# Side-chain replacements in a minibinder against a Salicaceae ubiquitin-like domain protein

The target is a ubiquitin-like domain-containing protein from Salicaceae, the willow family, and this sequence may be just one domain of it.

Target sequence: MKVNIDFEGVNRQLIVRDDATVLDLKMKVQETFGFLATNQKLFINGSAMVDDYSKLVSYGMVDGANISFRFKILIQGQPNQFGNSKEYELFVDGSNTVLNLKQMLNSEYGIDIRTIKFKMDNNDNLDDNTKIWNYNIKPGSYLHMI

The starting design is a helical minibinder of 78 residues: SEALERLRREFEEEMDRIEREAGGDVEAVKRGAIESFKRIYEEAKEIVRRKGLDPREAIDLALKMLAIIEKRLRRLRQ

This is the structural model for those sequences.
């Protein structure tokens, strides 16, 4: 079964068995792009394939299907009164804006968008309207809330 | 299964060796980890097939091994 995947404008065709699971596809992505399977979220027709144990065909996967990919990033929250920070996980793609990340933190973790500001090692104030690929944010990248 | 638990322990031993040999090179650890993971997962699937075990047991092992890789890589980057 041929599966088409796009990552940052690069299209690759992957070949998996017809009886392959979601995990098997993630391992093929891992082999091709070098991203650990645990850092991947795969989508078909806008729906996440969340069960690593399920067969791809159970999600409606057919030969020549197009899938999309999101990668995990880590966000360290502000320290609390004891100096400890929560760590948040988001699955994103490079076309997401910084504002989109704030919206995801609100949606997934209930954090008020207006309180969120990000920094990275080389930039103290990430701009809401900038796509995250412009900040070289990659699978496993680590951001800090300030 | 004892056979699959032995593979998990073998994988941890392989990770220790890979980290020692890489001398702090995180990308070399990652490449070696992925290679070792692939070999051991294929062996786990064969054990499951040969012994008539639930196929989910091989996937369980794979997920445990991936968690080990992620934890070790995060430590090395800190």
């Amino acid at each position: 079964m041929k599966v088409n995947i796009d990552f940052e404008g690069v299209n690759r065709q992957l070949i998996v068995r017809d009886d392959a699971t979601v995990l098997d596809l993630k391992m093929k992505v891992q082999e091709t792009f070098g991203f650990l399977a645990t850092n991947q979220k795969l989508f078909i027709n806008g729906s996440a394939m969340v069960d690593d144990y399920s067969k791809l065909v159970s999600y409606g996967m057919v030969d020549g299907a197009n899938i999309s990919f999101r990668f995990k990033i880590l966000i360290q929250g502000q320290p609390n009164q004891f100096g400890n920070s929560k760590e948040y996980e988001l699955f994103v793609d490079g076309s997401n804006t910084v504002l989109n990340l704030k919206q995801m933190l609100n949606s997934e973790y209930g954090i008020d968008i207006r309180t969120i500001k990000f920094k990275m090692d080389n930039n103290d104030n990430l701009d809401d309207n900038t796509k995250i690929w412009n900040y070289n944010i990659k699978p496993g990248s680590y951001l800090h809330m300030i | 299964s004892e056979a699959l638990e032995r593979l998990r322990r073998e994988f941890e031993e392989e990770m220790d060796r890979i980290e020692r040999e890489a001398g702090g090179d995180v990308e070399a650890v990652k490449r070696g980890a992925i290679e070792s993971f692939k070999r051991i997962y294929e062996e786990a699937k064969e054990i499951v097939r040969r012994k008539g075990l639930d196929p989910r047991e091989a996937i369980d092992l794979a997920l445990k091994m991936l968690a080990i890789i992620e934890k070790r890589l995060r430590r090395l980057r800190q």

The target's site includes helical residues such as Leu23, Met27 and Glu31, loops carrying Gly34 to Thr38 and Tyr53, and strand residues such as Lys72 and Glu87. The binder faces it with its second and third helices.

All structures and binding effects here come from prediction, with no bench measurements behind them. Each variant makes one replacement in the running best, initially the starting design.

## Ile59Val

Binder Ile59, in the third helix, rests against target Leu23 and Tyr53. Relative to the running best, Ile59Val makes the binder an equivalent one in the prediction, and it is not kept. Valine reaches the same residues, so the missing methyl group seems dispensable, although binder Tyr41 loses contact with target Met27.

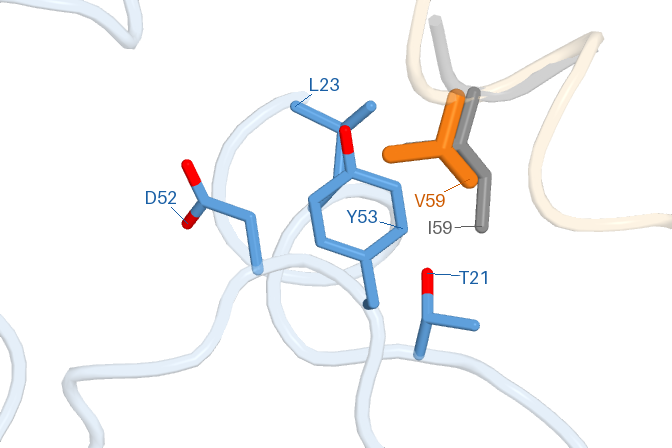
Ile59Val beside target Thr21, Leu23, Asp52 and Tyr53, with the old side chain gray, the new one orange and target residues blue. The close-ups each come from a single predicted structure, whose polar contacts are dashed; the discussion ignores those that don't recur across predictions.

## Arg56Leu

A turn earlier, binder Arg56 lies against target Tyr53. With Arg56Leu, predicted binding weakens sharply, so arginine stays. The variant has no reliable placement on the target. Arginine's flat, charged tip can pair favorably with an aromatic ring, and leucine may be unable to stand in for it.

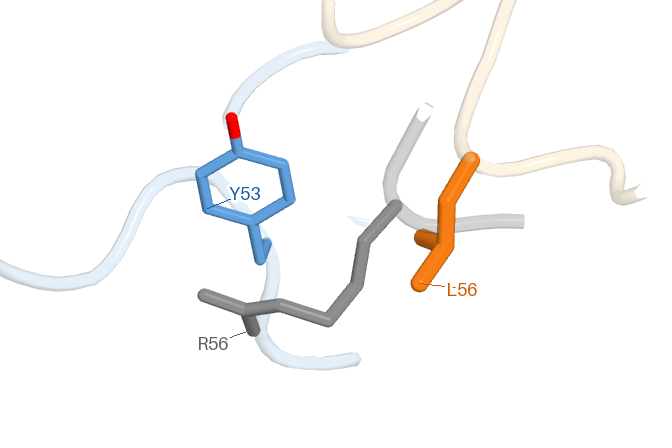
Arg56Leu with target Tyr53.

## Glu70Leu

Binder Glu70, farther along the third helix, forms a salt bridge with target Lys72. When Glu70Leu is introduced into the running best, predicted binding declines steeply, and the replacement is dropped. No dependable complex emerges. A likely problem is that leucine offers no polar partner to this part of the target.

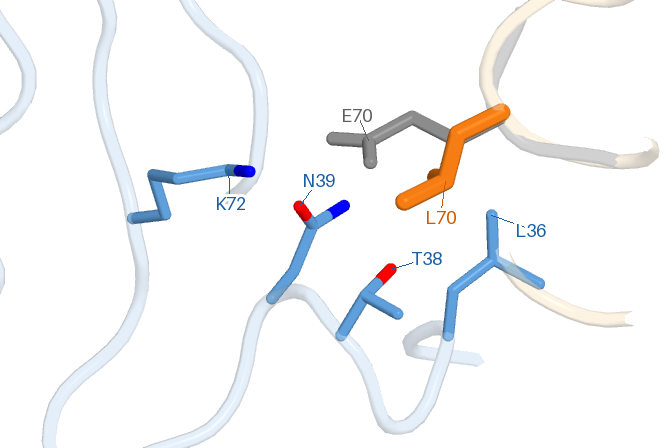
Glu70Leu overlaid on the earlier design's pose, near target Leu36, Thr38, Asn39 and Lys72.

## Ala62Leu

Binder Ala62, in the third helix, only grazes target Leu23. The computed verdict on Ala62Leu is greatly reduced binding, so alanine remains. The binding arrangement becomes uncertain. Leucine may be too large for the space, crowding either the target or the binder's own helices.

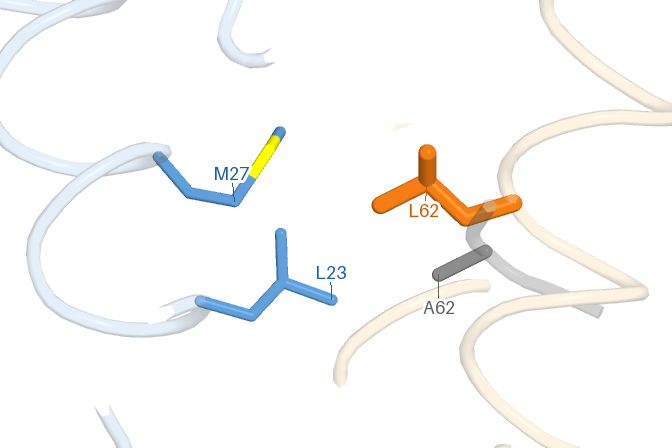
Ala62Leu near target Leu23 and Met27.

## Arg56Val

This variant returns to binder Arg56 and its contact with target Tyr53. The model's output for Arg56Val is impaired binding, and it is discarded. The loss is smaller than with leucine, but the pose is again unreliable. Valine is short, nonpolar and a modest helix former, any of which could count against it.

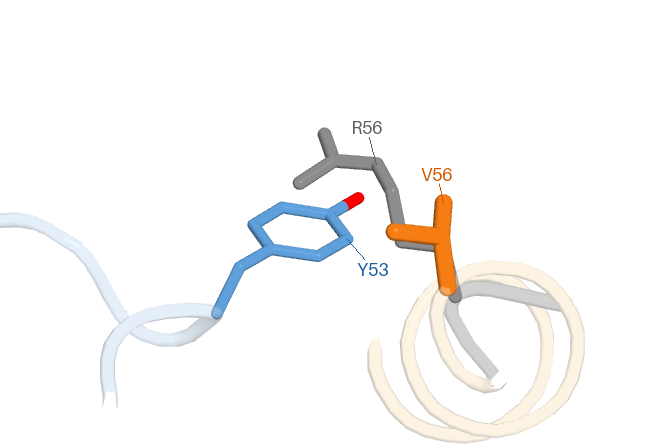
Arg56Val with target Tyr53.

## Lys64Ala

Binder Lys64, in the third helix, has no consistent partner on the target. Lys64Ala yields a binder predicted to be about as good as the running best, and it is not adopted. Alanine makes no lasting contact either, as fits a position outside the interface. Binder Ile34 slips off target Leu36 at no evident cost.

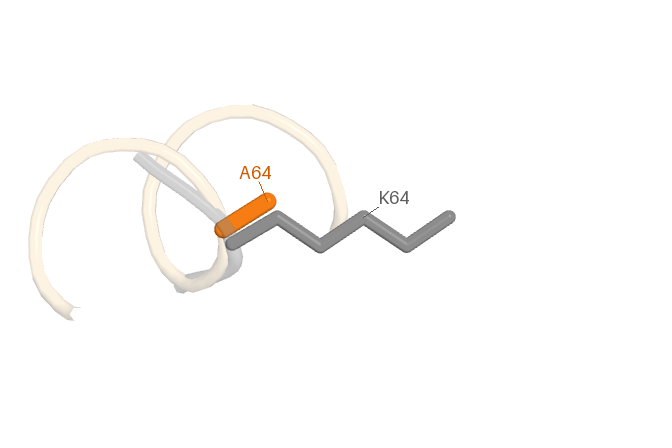
Lys64Ala, with no target residue close enough to be drawn.

## Asp60Ala

Binder Asp60, in the third helix, sits against target Tyr53 and hydrogen-bonds to it. With Asp60Ala, modelled binding holds steady, and the running best is unchanged. Alanine just brushes the tyrosine, and binder Ile34 again leaves target Leu36. The hydrogen bond appears expendable, perhaps because alanine's preference for helices offsets its loss.

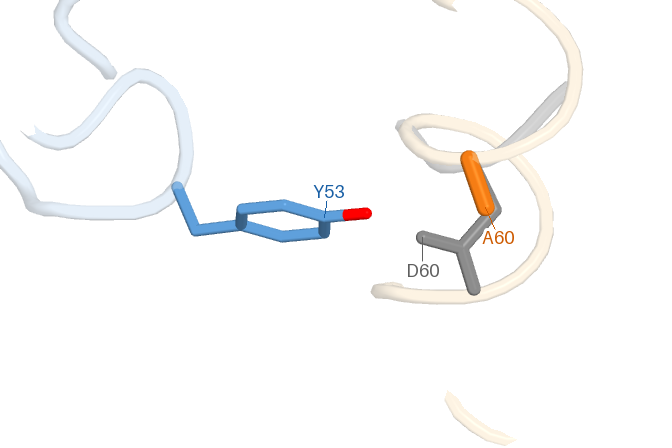
Asp60Ala with target Tyr53.

## Arg56Trp

Here tryptophan replaces binder Arg56, the neighbor of target Tyr53. When Arg56Trp enters the running best, predicted binding falls heavily, so it is set aside. The model cannot settle on a complex. An aromatic ring alone is apparently insufficient, and tryptophan may be too bulky beside this target loop.

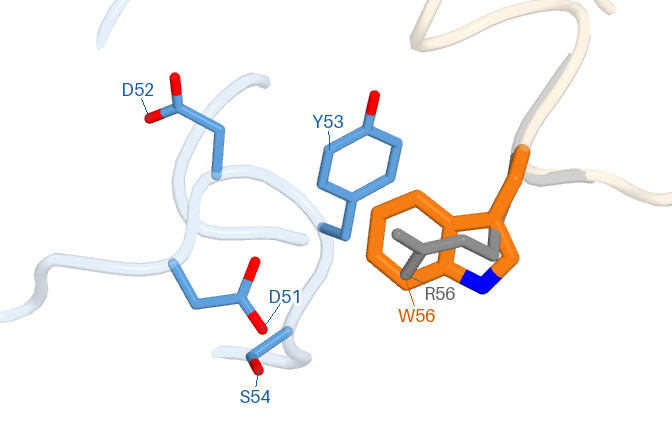
Arg56Trp overlaid on the earlier design's pose, near target Asp51, Asp52, Tyr53 and Ser54.

## Ile69Pro

Binder Ile69, in the third helix, leans on target Leu36. The verdict on Ile69Pro is much improved predicted binding, and this variant becomes the running best.

Proline itself makes only glancing contact with target Leu36. The gains appear on the binder's second helix: Ile34 meets target Gly34, Lys38 settles against target Glu31, and Lys45 forms a salt bridge with target Asp24. Proline lacks a backbone amide hydrogen and usually disturbs helices, so a local bend or a smaller side chain may let the binder seat differently. That is an inference, and no general argument for proline in helices.

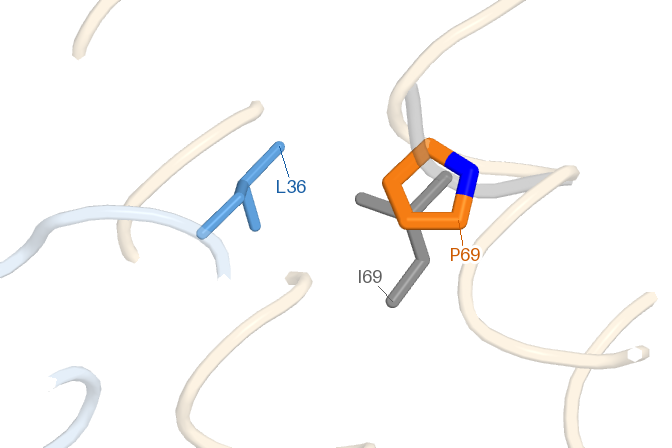
Ile69Pro with target Leu36.

## Glu70Leu alongside Pro69

In the running best, binder Glu70 still pairs with target Lys72 but also lies near the like-charged target Glu89. Model output for Glu70Leu in this setting is severely impaired binding, so glutamate stays. Once more there is no trustworthy pose. Any relief from charge repulsion seems outweighed by putting a purely nonpolar group in polar surroundings.

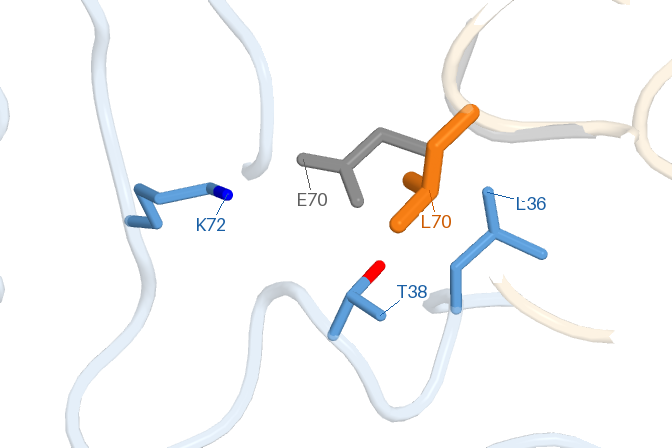
Glu70Leu overlaid on the earlier design's pose, near target Leu36, Thr38 and Lys72.

## Leu63Phe

Binder Leu63, midway along the third helix, contacts target Tyr53. Relative to the running best, Leu63Phe makes a poorer binder by prediction and is not retained.

Phenylalanine touches target Asp52 as well as Tyr53, and binder Gln78 gains a hydrogen bond to target Tyr142. Binder Glu70 moves away from target Glu89, but binder Leu66 also loses target Ala37. The larger ring may shift the helix out of its best fit, so added contacts need not mean a better interface.

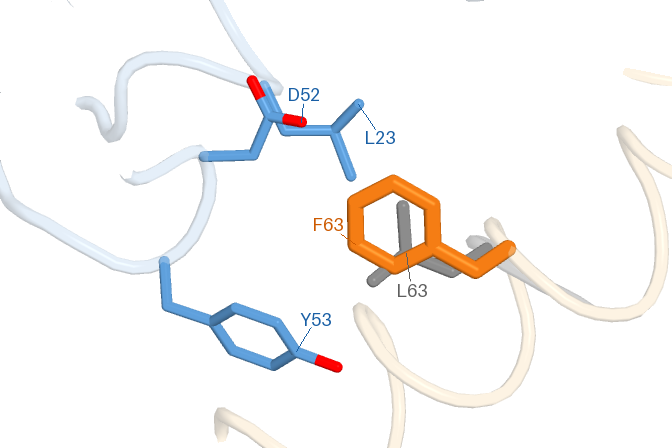
Leu63Phe near target Leu23, Asp52 and Tyr53.

## Asp60Glu

Binder Asp60 still touches and hydrogen-bonds to target Tyr53. With Asp60Glu, binding is predicted to weaken, and aspartate is retained. Glutamate keeps the contact but loses the hydrogen bond. Since alanine lost that bond harmlessly in the earlier background, the likelier trouble is a longer charged side chain left without a partner.

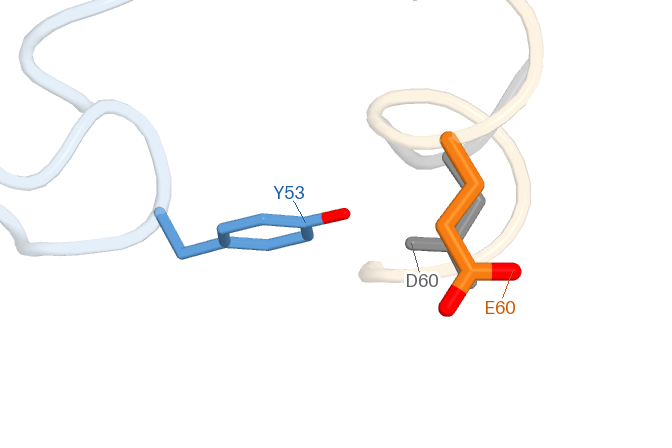
Asp60Glu with target Tyr53.

## Glu70Tyr

Tyrosine now replaces binder Glu70, which bridges to target Lys72 and sits near target Glu89. On introducing Glu70Tyr, computed binding declines markedly, and the variant is rejected. Its position on the target cannot be assigned with confidence. Tyrosine has a hydroxyl, but its large ring may leave that group no useful place to go.

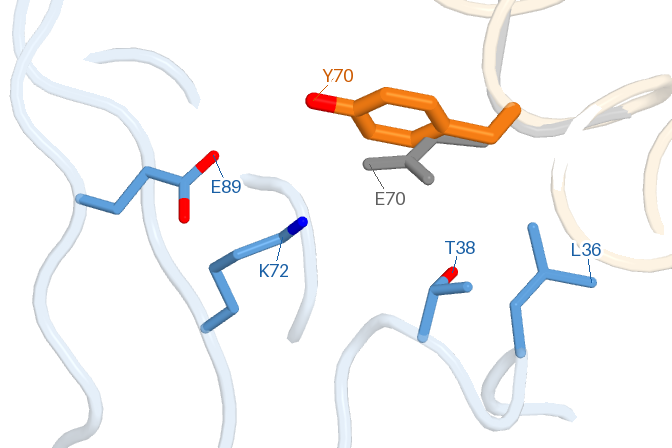
Glu70Tyr overlaid on the earlier design's pose, near target Leu36, Thr38, Lys72 and Glu89.

## Phe37Ile

Binder Phe37, in the second helix, presses against target Met27. The predicted verdict on Phe37Ile is improved binding, and it joins Pro69 in the running best. Isoleucine keeps the methionine contact, binder Pro69 now rests properly on target Leu36, and binder Glu70 is no longer close to target Glu89. A smaller hydrophobic side chain plausibly lets the surfaces fit more snugly.

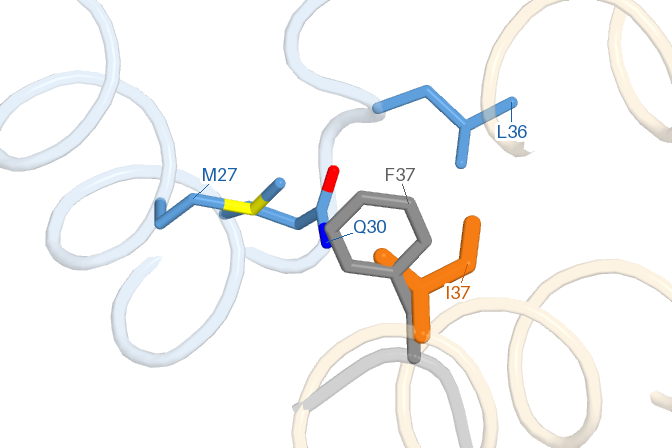
Phe37Ile near target Met27, Gln30 and Leu36.

## Arg56His

Binder Arg56 continues to lie against target Tyr53. The model reports essentially unaltered binding for Arg56His, so arginine stays. Histidine preserves the tyrosine contact. Like arginine, it has a flat, polar group, and it is smaller than tryptophan, which may explain why it is tolerated. However, leucine, valine and tryptophan were tried before Pro69 and Ile37 arrived, so the comparison is imperfect.

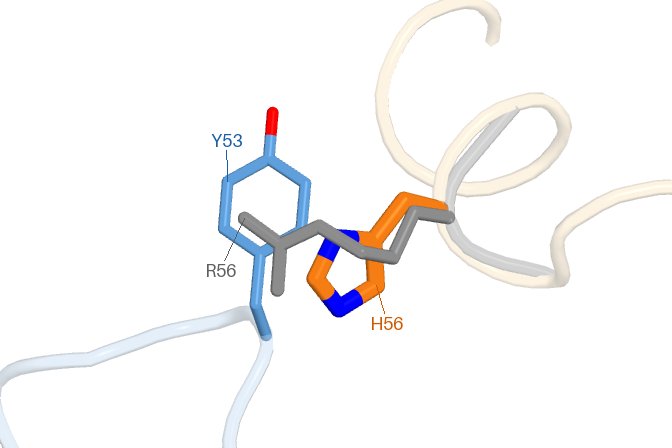
Arg56His with target Tyr53.

## Lys30Gln

Binder Lys30, in the second helix, began with a hydrogen bond to the backbone of target Gly34 but now hardly reaches that residue. Relative to the running best, Lys30Gln makes a better predicted binder, and it is carried forward with Pro69 and Ile37.

Glutamine restores the backbone hydrogen bond. Binder Ile34 also gains contact with target Phe35, binder Glu70 with target Thr38, and binder Leu73 with target Leu36. The shorter, neutral amide probably suits the exposed backbone and helps seat the binder along this loop.

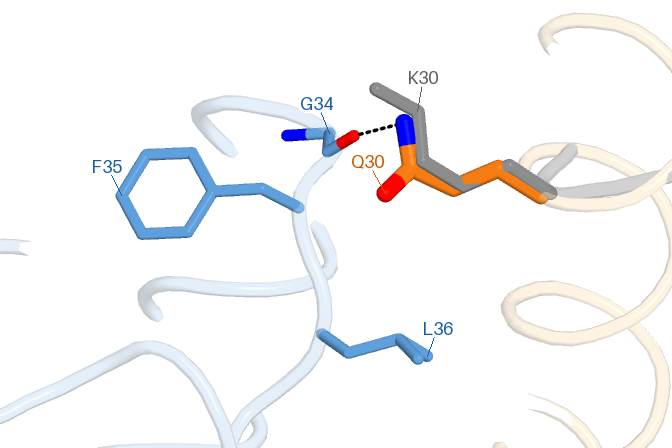
Lys30Gln near target Gly34, Phe35 and Leu36.

## Pro69Leu

Binder Pro69 rests on target Leu36. With Pro69Leu, modelled binding weakens, so proline remains.

Leucine touches target Leu36 too, as do binder Gln30 and Ile34 in this variant. However, binder Ile34 loses target Phe35, and binder Ile37 and Leu66 both lose target Met27. With both isoleucine and leucine trailing proline, it seems that a larger side chain or a more regular helix here compromises the fit elsewhere.

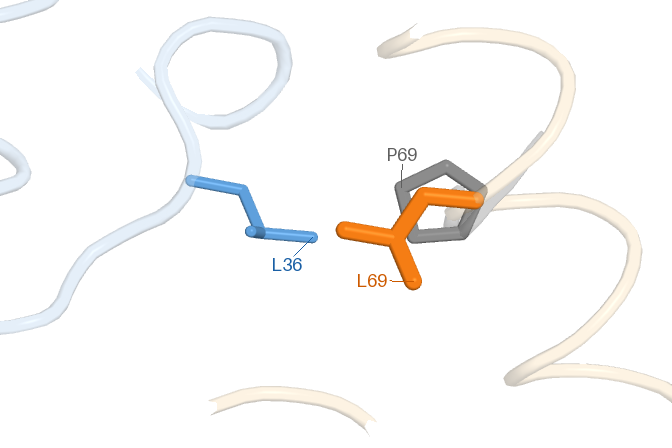
Pro69Leu with target Leu36.

## Glu70Thr

Binder Glu70 now touches target Thr38, bridges to target Lys72 and is again near target Glu89. When Glu70Thr is introduced, predicted binding holds steady, and the running best keeps glutamate. Threonine gives up the salt bridge, avoids the repulsion and hydrogen-bonds to target Thr38. Negative charge therefore looks optional. Taken with leucine and tyrosine, this suggests a need for a modestly sized side chain that can make a polar contact.

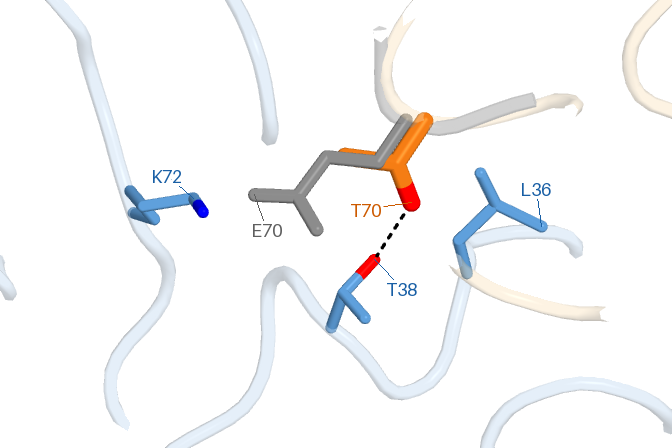
Glu70Thr near target Leu36, Thr38 and Lys72.

## Lys38Ser

Binder Lys38, in the second helix, lies along target Glu31 and forms a salt bridge with it. The computed verdict on Lys38Ser is unchanged binding, and it is not taken up. Serine only skims target Gln30, and binder Leu63 loses target Leu23. The salt bridge seems to add little overall, possibly because water competes for both charges.

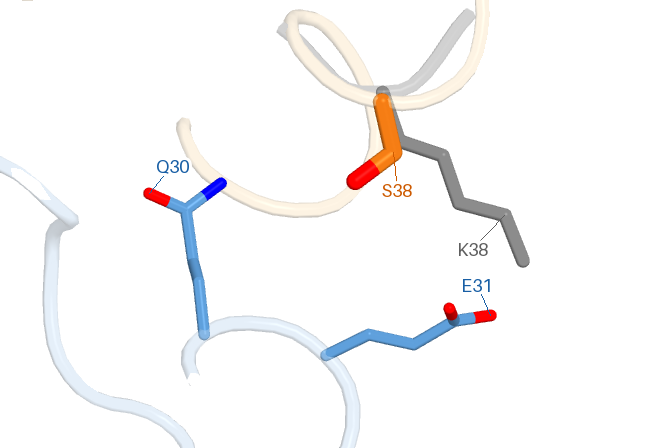
Lys38Ser near target Gln30 and Glu31.

## The final design

The best design combines Lys30Gln, Phe37Ile and Ile69Pro. It is predicted to bind far better than the start, with a confidently modelled interface.

Final sequence: SEALERLRREFEEEMDRIEREAGGDVEAVQRGAIESIKRIYEEAKEIVRRKGLDPREAIDLALKMLAIPEKRLRRLRQ

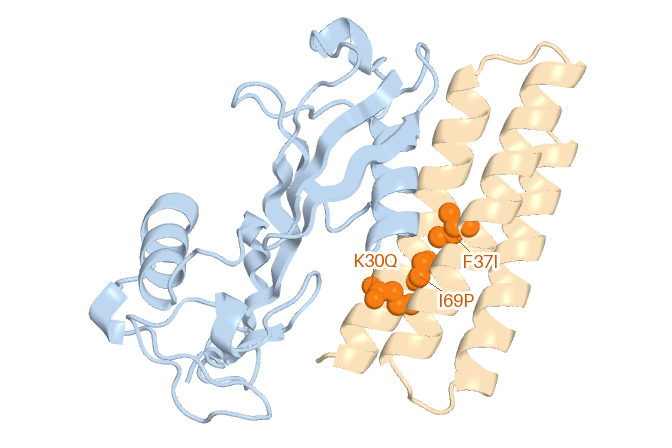
The whole final complex, with the target pale blue, the binder pale orange and side chains that differ from the start as orange spheres.

## What this target wants from a binder

The predictions favor moderately sized hydrophobic side chains across the center of the site. Binder Ile37, Tyr41 and Leu66 cover target Met27, while binder Ile59 and Leu63 meet target Leu23 and Tyr53. Isoleucine is preferred to phenylalanine at 37, and valine suffices at 59.

Along the target's Gly34 to Thr38 loop, they favor glutamine at binder position 30 for the backbone hydrogen bond and proline at 69. Binder position 70 does best with glutamate or threonine, and position 56, beside target Tyr53, with arginine or histidine. Binder Lys38, Asp60 and Lys64 can each be trimmed with little predicted effect. The salt bridges from binder Lys45 to target Asp24 and from binder Arg74 to target Glu87 and Glu89 are part of the modelled interface, but their worth is untested.

The predictions argue against leucine, valine or tryptophan at binder position 56, leucine or tyrosine at 70, and extra bulk at 60, 62, 63 or 69. They reward overall fit and well-placed polar groups more than a larger hydrophobic surface.